Designing a Small Binder for a Bacterial Prolyl Isomerase

Our target is a bacterial peptidyl-prolyl cis-trans isomerase, an enzyme that speeds rotation about the peptide bond preceding proline. The site combines strands and loops, with nonpolar side chains among many charged ones, and our binder is a 72-residue miniprotein that faces it with two helices.

Here is the target: MDNPMVLLETPEGEILIELFPDKAPKTVENFLQYVDSEFYDGTLFHRVIKGFMIQTGGVTFSMEEKETRDPIENEAGNGLKNTEGTVAMGRLPDPHSATSQFFINVADNPDLDHTGEEDENFGYCVFGEVIDGMDVAVKISKSKTKSYQGFDDVPVDPVSVITARRFE

Here is the starting binder: SLSEEEKEELREEFRFVKKIMYKQFQEMLEILWALREEGASPEAVRAQEQAIENYLEAYEEVRRYYLRRLRQ

Computed backbone of the complex, before any changes:
């Protein structure tokens, strides 16, 4: 059985992500529910930090947070590390608060890894990996940024997910 | 049923259409943000938001068209 794949279409090009349901079953199920409902269409890469990551999946092209499904259990203890090209869930300070937002690591980010059960050590759940279009992710990561409407690290020229769909 | 040559021509056509439509989508986003920074009326901002939403739906129809043809 092959792992699911999701194609992100952006104005800068396509990013193909392989998902790891054997390592992050609840996270992958949650992510695919958002994909299958076309939730990600028109969401921005609203937080972009050069040499770190690009984050999307929660904020509309109008800079409004989208209403989400309930939070999921954080599966960061699954042994996958936040290395360059991996895809992980965004969240609030509560480790078990991830909903729709996700990010692509554009560097090795070991500070994001699960190292313990305490909140500050719980880390961010890797659930997938870019298998094509990493150059697109890197290009987005180099966007000039500003503070905008209460958000930091917002690309000056907006970049969004046009669609996110299962790839066959 | 399409030959492999015909499928490849269709893939090239789809790639070209996507480049055009991605560029237009990006321009529509830039217009929206410019309207907001200029303090345009709520009505003008909402009209541009609706235009972007309509464009996303139009792109999905184009995407479905090409995927259906490639399955043949």
């Amino acid at each position: 059985m092959d792992n699911p794949m999701v194609l992100l279409e952006t104005p800068e090009g396509e990013i193909l992500i392989e998902l790891f349901p054997d390592k992050a079953p609840k996270t992958v199920e949650n992510f695919l529910q958002y994909v299958d409902s076309e939730f990600y269409d028109g969401t921005l890469f609203h937080r972009v930090i050069k040499g770190f990551m690009i984050q999307t999946g929660g904020v509309t092209f109008s800079m409004e947070e989208k209403e989400t499904r309930d939070p999921i259990e954080n599966e960061a203890g699954n042994g996958l590390k936040n290395t360059e090209g991996t895809v992980a869930m965004g969240r609030l300070p509560d480790p078990h608060s991830a909903t729709s937002q996700f990010f692509i690591n554009v560097a090795d980010n070991p500070d994001l890894d699960h190292t313990g059960e305490e909140d500050e050590n719980f880390g961010y759940c890797v659930f997938g990996e870019v298998i094509d279009g990493m150059d697109v992710a890197v290009k987005i990561s180099k966007s000039k940024t500003k503070s905008y409407q209460g958000f930091d690290d917002v690309p000056v020229d907006p970049v969004s997910v046009i669609t996110a769909r299962r790839f066959e | 049923s399409l030959s492999e040559e015909e499928k490849e021509e269709l893939r090239e056509e789809f790639r070209f259409v996507k480049k055009i439509m991605y560029k237009q989508f990006q321009e529509m986003l830039e217009i929206l943000w410019a309207l907001r920074e200029e303090g345009a009326s709520p009505e003008a901002v909402r009209a541009q938001e609706q235009a972007i939403e309509n464009y996303l739906e139009a792109y999905e129809e184009v995407r479905r068209y090409y995927l259906r043809r490639l399955r043949q």

Every structure and binding verdict here comes from computation, with nothing measured. A script picks the swaps, always in the binder, and each round builds on the running best and is compared with it.

We begin with Gln26Leu/Leu56Met. Gln26 rests on target Pro11 and hydrogen-bonds to the backbone of target Pro158, while Leu56 touches target Ile162. Once these swaps are in, predicted affinity is lower, so we keep the starting design. Leu26 still meets Pro11 but cannot make the hydrogen bond, and Met56 shifts to target Asp41 and Gly42. Either change could be responsible.

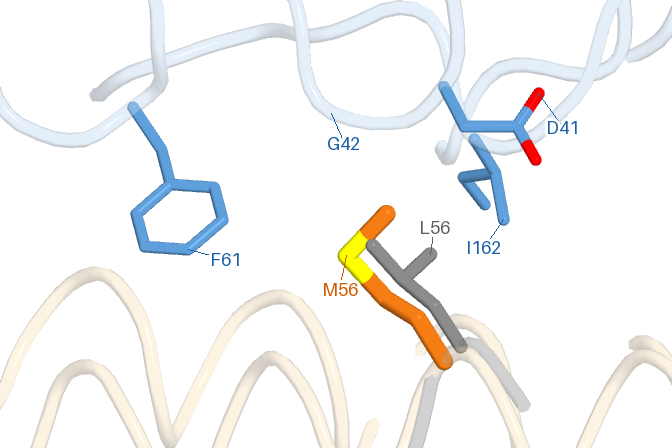
Leu56Met beside target Asp41, Gly42, Phe61 and Ile162, with the old side chain gray, the new one orange and the target blue. Dashes in these pictures mark polar contacts in a single prediction; only those that persist from model to model count as bonds in the text.

Round two is Lys18Leu/Phe25Leu. Lys18 forms a salt bridge with target Glu14, and Phe25 lies against target Pro11, Ser160 and Ile162. The predicted effect on affinity is strongly detrimental. No reliable bound arrangement emerges, so we can only infer that losing the charge, the ring or both is costly.

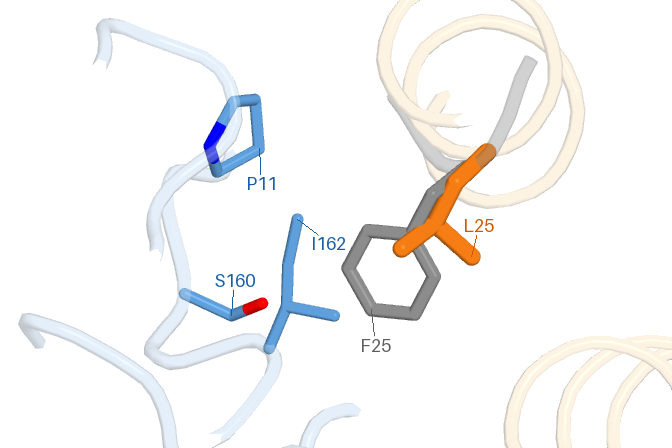
Phe25Leu, overlaid on the earlier pose, with target Pro11, Ser160 and Ile162.

Next comes Leu32Ile/Glu49Leu. Both original residues touch target Phe61, and Glu49 also hydrogen-bonds to target Ser62. With this pair, modelled affinity falls steeply, and the binder's placement is uncertain. Leucine has no side-chain oxygen for that bond, and isoleucine, branching nearer the backbone, may fit the helix and Phe61 less well.

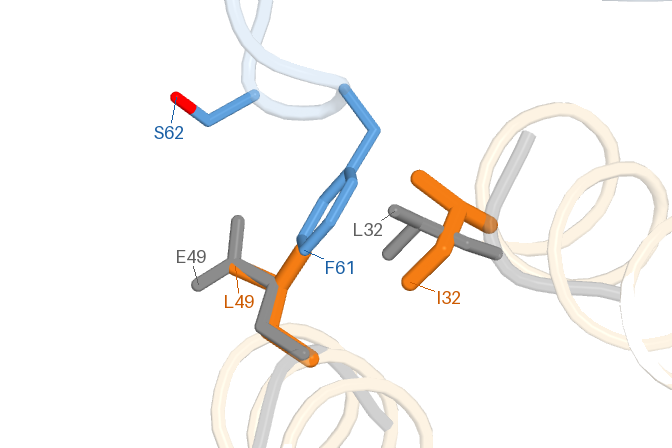
Glu49Leu and Leu32Ile near target Phe61 and Ser62.

Round four tries Phe25Ala/Glu49Asp, changing the ring over target Pro11 and Ile162 and the hydrogen-bond partner of target Ser62. With these in place, affinity is expected to be much lower, and we get no trustworthy complex. Alanine gives up the whole ring, while aspartate keeps the charge but may be too short to reach.

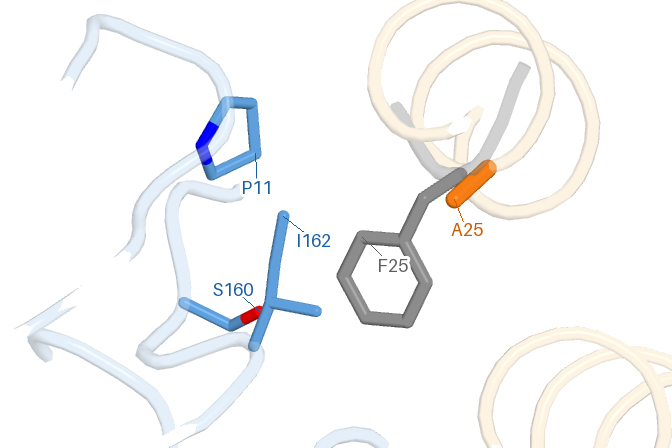
Phe25Ala, superimposed on the earlier pose, with target Pro11, Ser160 and Ile162.

Now consider Glu49Lys/Tyr59Leu. Glu49 sits by target Phe61 and Ser62, and Tyr59 hydrogen-bonds to target Glu9 while lying against target Ile162 and Thr163. The computed effect is severely detrimental. Lys49 finds a salt bridge with target Glu64, but Leu59 holds no lasting contact, and binder Tyr22 and Phe25 come off target Pro11. The new charge pair apparently cannot make up for the losses.

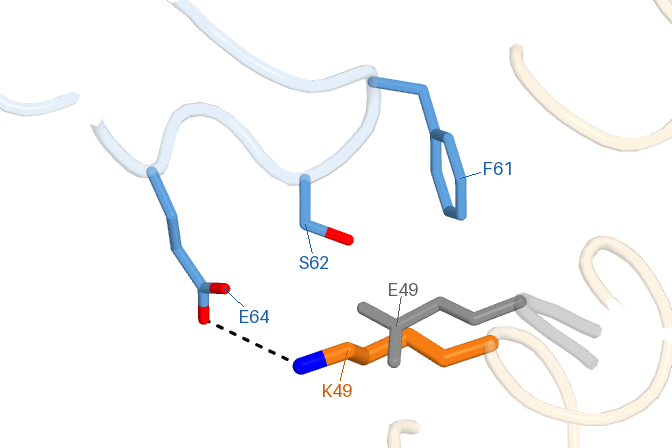
Glu49Lys with target Phe61, Ser62 and Glu64.

Round six brings Phe25Tyr/Glu53Tyr. Phe25 covers target Pro11, Ser160 and Ile162, and Glu53 leans on target Phe61. With these swaps, predicted affinity rises, and this becomes the running best. Tyr25 keeps the ring's contacts and adds a hydrogen bond to Ser160. Tyr53 offers Phe61 an aromatic neighbor, plausibly a better match than a carboxylate. We cannot divide the credit between them.

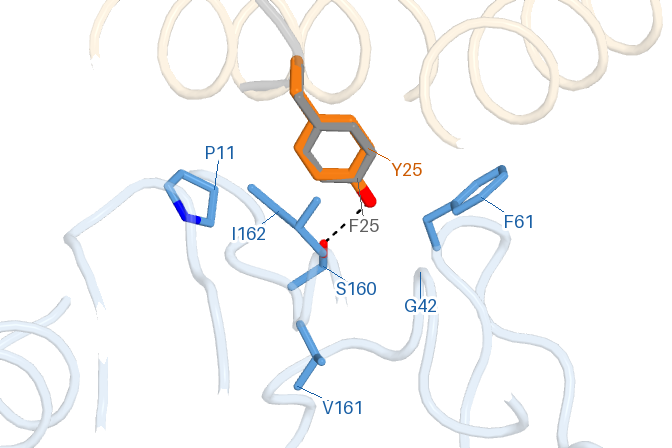
Phe25Tyr among target Pro11, Phe61, Ser160 and Ile162.

From there we try Lys18Glu/Tyr22Leu. Lys18 pairs with target Glu14, while Tyr22 hydrogen-bonds to target Glu9 and spreads over target Thr10, Pro11, Gly13 and Ile162. Once both are changed, predicted affinity is far lower, and no dependable binding mode appears. Glutamate probably repels this acidic patch, and leucine lacks tyrosine's breadth and hydroxyl.

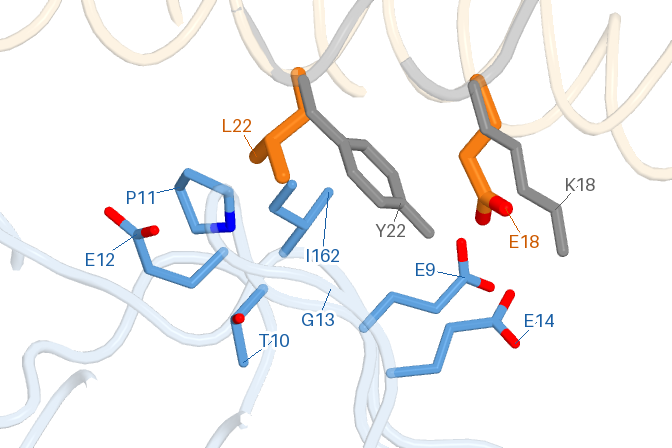
Tyr22Leu and Lys18Glu, placed on the earlier pose, near target Glu9, Pro11, Glu14 and Ile162.

Round eight is Leu29Arg/Arg63Ser. Leu29 nestles against target Phe61 and Pro158, and binder Arg63 makes a salt bridge with target Glu9, though it also lies against the like-charged target Arg165. The modelled effect is heavily detrimental, with no convincing docked structure. Likely causes are a charge pushed into a greasy spot and the removal of the salt bridge.

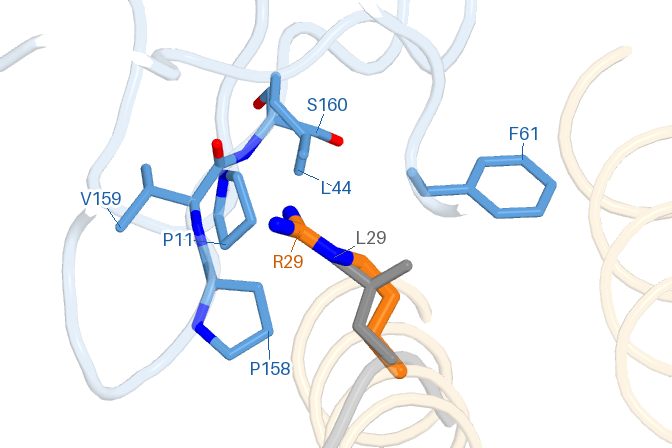
Leu29Arg, overlaid on the earlier pose, with target Leu44, Phe61 and Pro158.

Then we have Leu29Met/Glu60Arg. Leu29 contacts target Phe61 and Pro158, and binder Glu60 pairs with target Arg165 while sitting near target Glu38. With this pair, predicted affinity stays about where it was, and the running best stands. Met29 keeps the same partners. Arg60 bridges to target Glu38 and Asp41 but now faces Arg165, so attraction and repulsion may simply trade places.

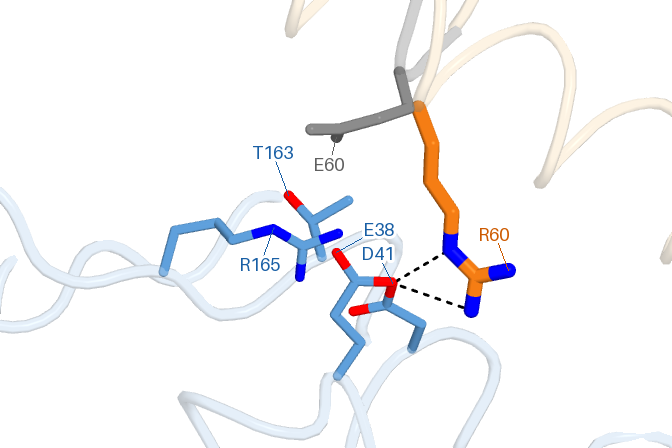
Glu60Arg with target Glu38, Asp41 and Arg165.

Round ten tests Glu30Gln/Arg36Met. Glu30 is near the like-charged target Asp157, and Arg36 hydrogen-bonds to target Gln149 and the backbone of target Ser62. Once these are in, computed affinity is higher, and we carry both forward. Gln30 only grazes Asp157 and target Pro158. Met36 lies on Ser62 and target Tyr148, and binder Glu37 now meets that tyrosine too. Relieved repulsion, added nonpolar packing or both may outweigh the lost hydrogen bonds.

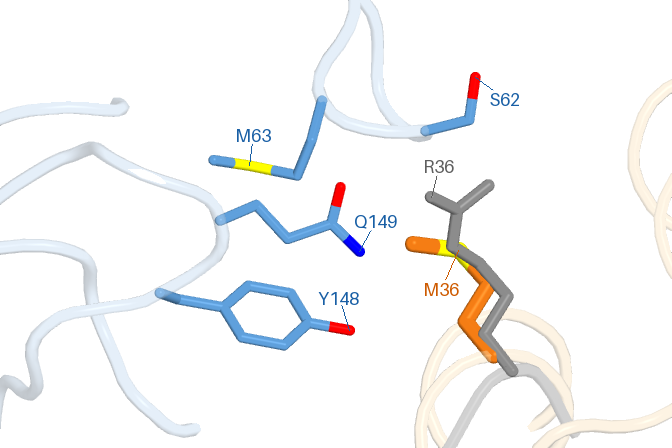
Arg36Met beside target Ser62, Met63, Tyr148 and Gln149.

On that design we try Lys18Glu/Tyr25Phe. Lys18 has its salt bridge to target Glu14, and Tyr25 its hydrogen bond to target Ser160. The predicted effect is strongly detrimental. Glu18 sits near target Glu9 and Glu14, all negatively charged. Phe25 retains the packing and reaches target Phe61, but has no hydroxyl. Repulsion probably compounds the loss of both polar links.

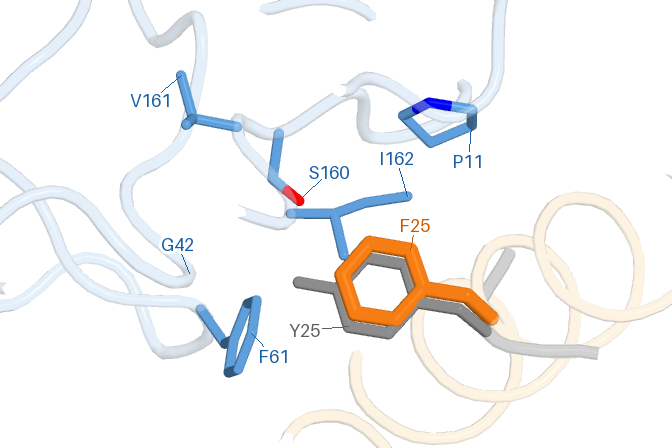
Tyr25Phe with target Pro11, Phe61, Ser160 and Ile162.

Round twelve is Gln26Asn/Tyr59Leu. Gln26 bonds to the backbone of target Pro158, and Tyr59 spans target Glu9, Ile162 and Thr163. With these swaps, expected affinity falls sharply. Asn26 touches target Pro11 but seems too short for the backbone bond, and Leu59 merely brushes Ile162. Binder Tyr25, Met36 and Leu56 also lose contacts, suggesting a wider loosening.

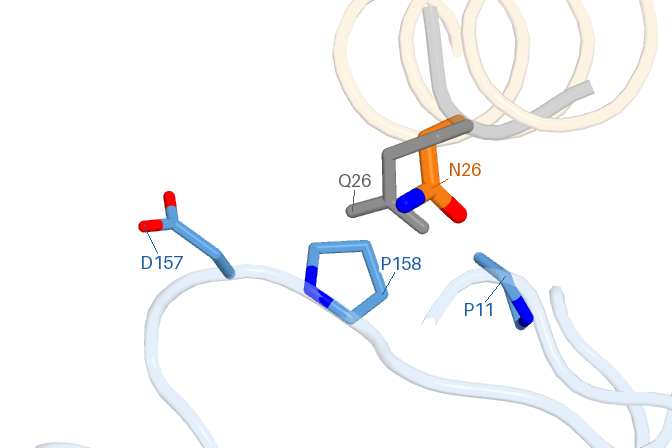
Gln26Asn near target Pro11, Asp157 and Pro158.

Next is Tyr25Phe/Arg71Met. Tyr25 packs around target Ser160 and hydrogen-bonds to it, whereas Arg71 only skims target Glu168. Once they are replaced, predicted affinity is lower. Phe25 preserves the packing, and Met71 makes no persistent contact. Since Arg71 was so peripheral, the missing hydroxyl is the likelier cause, though it is not tested alone.

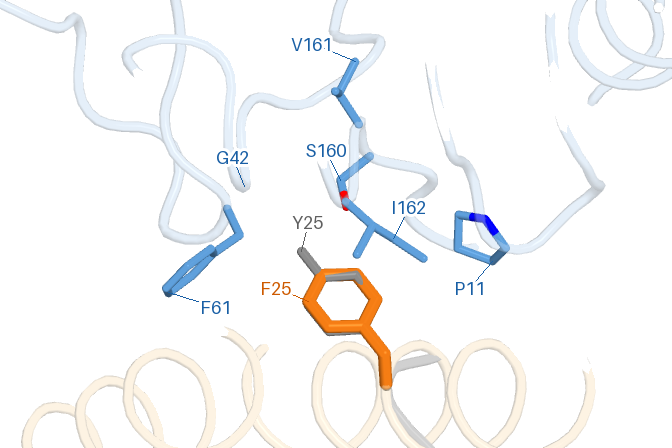
Tyr25Phe against target Pro11, Ser160 and Ile162.

Round fourteen pairs Leu32Val/Glu37Val. Leu32 rests on target Phe61 and Ser62, while Glu37 forms a salt bridge with target Lys146 and touches target Tyr148. The computed effect is markedly detrimental. The valines scarcely reach Phe61 and Tyr148, and the salt bridge is gone. Valine is probably too short here, and it is also a poor helix former.

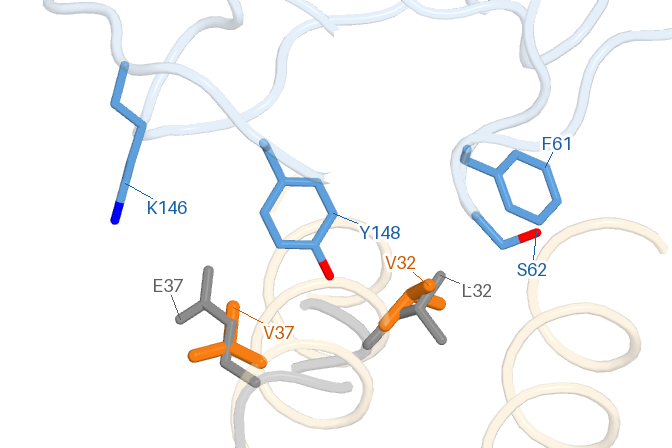
Leu32Val and Glu37Val with target Phe61, Ser62, Lys146 and Tyr148.

We turn to Tyr22Leu/Ile52Glu. Tyr22 hydrogen-bonds to target Glu9 and covers target Pro11 and Ile162, and Ile52 sits against target Phe61. With this pair, modelled affinity falls a long way. Leu22 keeps only Ile162. Glu52 still touches Phe61, but a charge presumably suits that ring poorly, so both swaps may contribute.

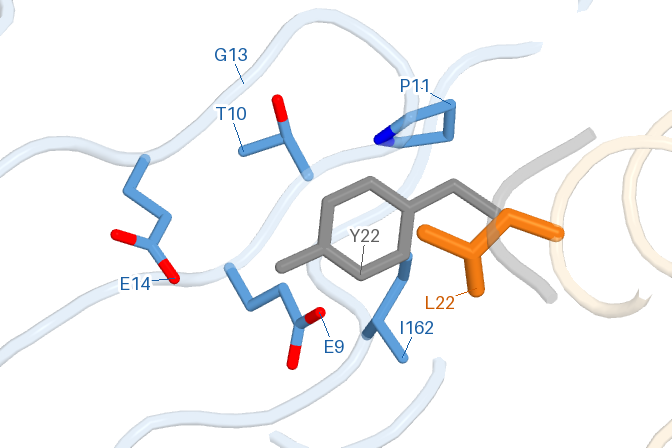
Tyr22Leu beside target Glu9, Pro11, Glu14 and Ile162.

Round sixteen is Tyr25Phe/Tyr53Leu. Tyr25 hydrogen-bonds to target Ser160, and Tyr53 lies on target Phe61. Once these swaps are made, affinity is predicted to be lower. Both replacements keep their packing partners, but the Ser160 bond disappears. That fits a useful hydroxyl at position 25, although the ring at 53 may matter as well.

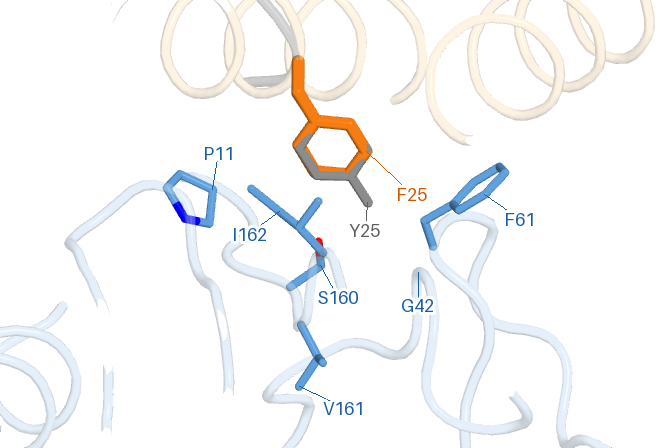
Tyr25Phe near target Pro11, Phe61, Ser160 and Ile162.

Now take Tyr25Asn/Glu37Leu. Tyr25 covers target Pro11, Ser160 and Ile162, and Glu37 contacts target Lys146 and Tyr148. The expected effect is severely detrimental. Asn25 hardly reaches Ser160 or Ile162, so polarity without the ring seems insufficient. Leu37 stays on Tyr148 but forfeits the salt bridge, and binder Trp33 loses touch with that tyrosine.

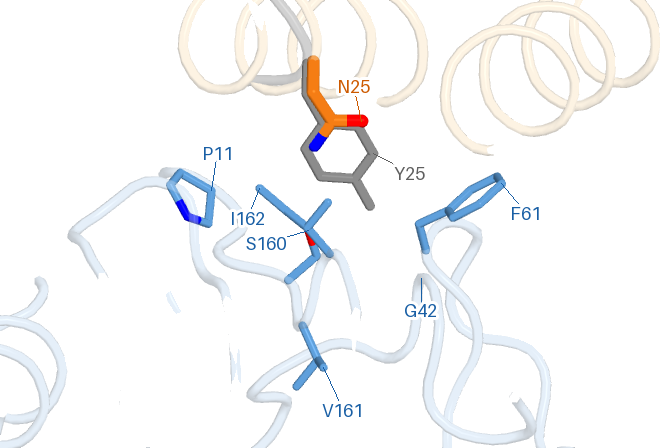
Tyr25Asn with target Pro11, Ser160 and Ile162.

Round eighteen tries Leu32Phe/Tyr53Ile. Both original residues contact target Phe61, and Leu32 also meets target Ser62. With these swaps, predicted affinity falls. The new side chains keep the same partners, so their own contacts do not explain the result. Nearby, binder Met36 leaves target Tyr148 and binder Glu49 loses its bond to Ser62, perhaps reflecting a shifted fit.

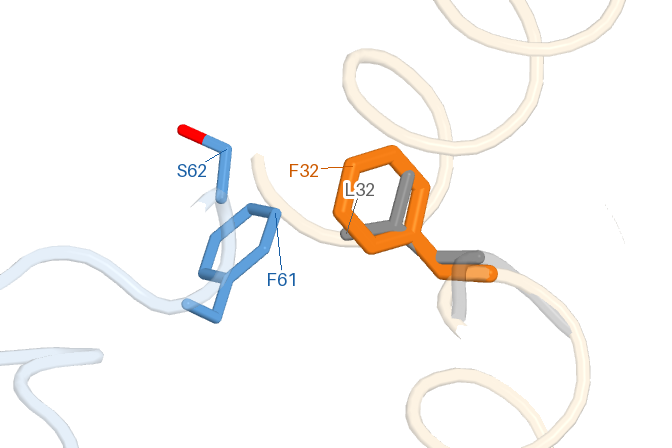
Leu32Phe next to target Phe61 and Ser62.

The overall best is therefore the design from round ten, carrying Phe25Tyr/Glu30Gln/Arg36Met/Glu53Tyr. It is predicted to bind far better than the start, and its interface is modelled with confidence.

Here is its sequence: SLSEEEKEELREEFRFVKKIMYKQYQEMLQILWALMEEGASPEAVRAQEQAIYNYLEAYEEVRRYYLRRLRQ

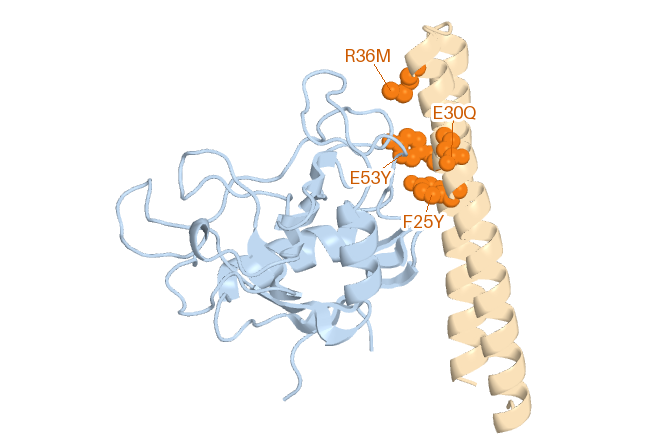
The final complex, with the target pale blue, the binder pale orange and the side chains that differ from the start as orange spheres.

So what does this target want? Remembering that swaps always came in pairs, the predictions favor a largely nonpolar collar around target Phe61, built from binder Leu29, Leu32, Ile52 and Tyr53, with methionine apparently tolerated at 29. Binder Trp33, never varied, reaches target Leu44, Met63, Tyr148, Val154 and Pro158. Around target Pro11 and Ile162, they favor Leu56 and tyrosines at binder positions 22, 25 and 59, whose rings pack while their hydroxyls can bond to target Glu9 or Ser160.

At the edges, the predictions favor binder Lys18 and Arg63 facing target Glu14 and Glu9, Glu37 facing target Lys146, and Gln26 and Glu49 reaching the target's Pro158 backbone and Ser62. They also favor neutral Gln30 together with Met36, while binder position 60 seems to accept either charge. They argue against shrinking the aromatic residues, shortening the polar links, putting an acid at 18, adding charge at 29 or 52, and using valine or isoleucine at 32.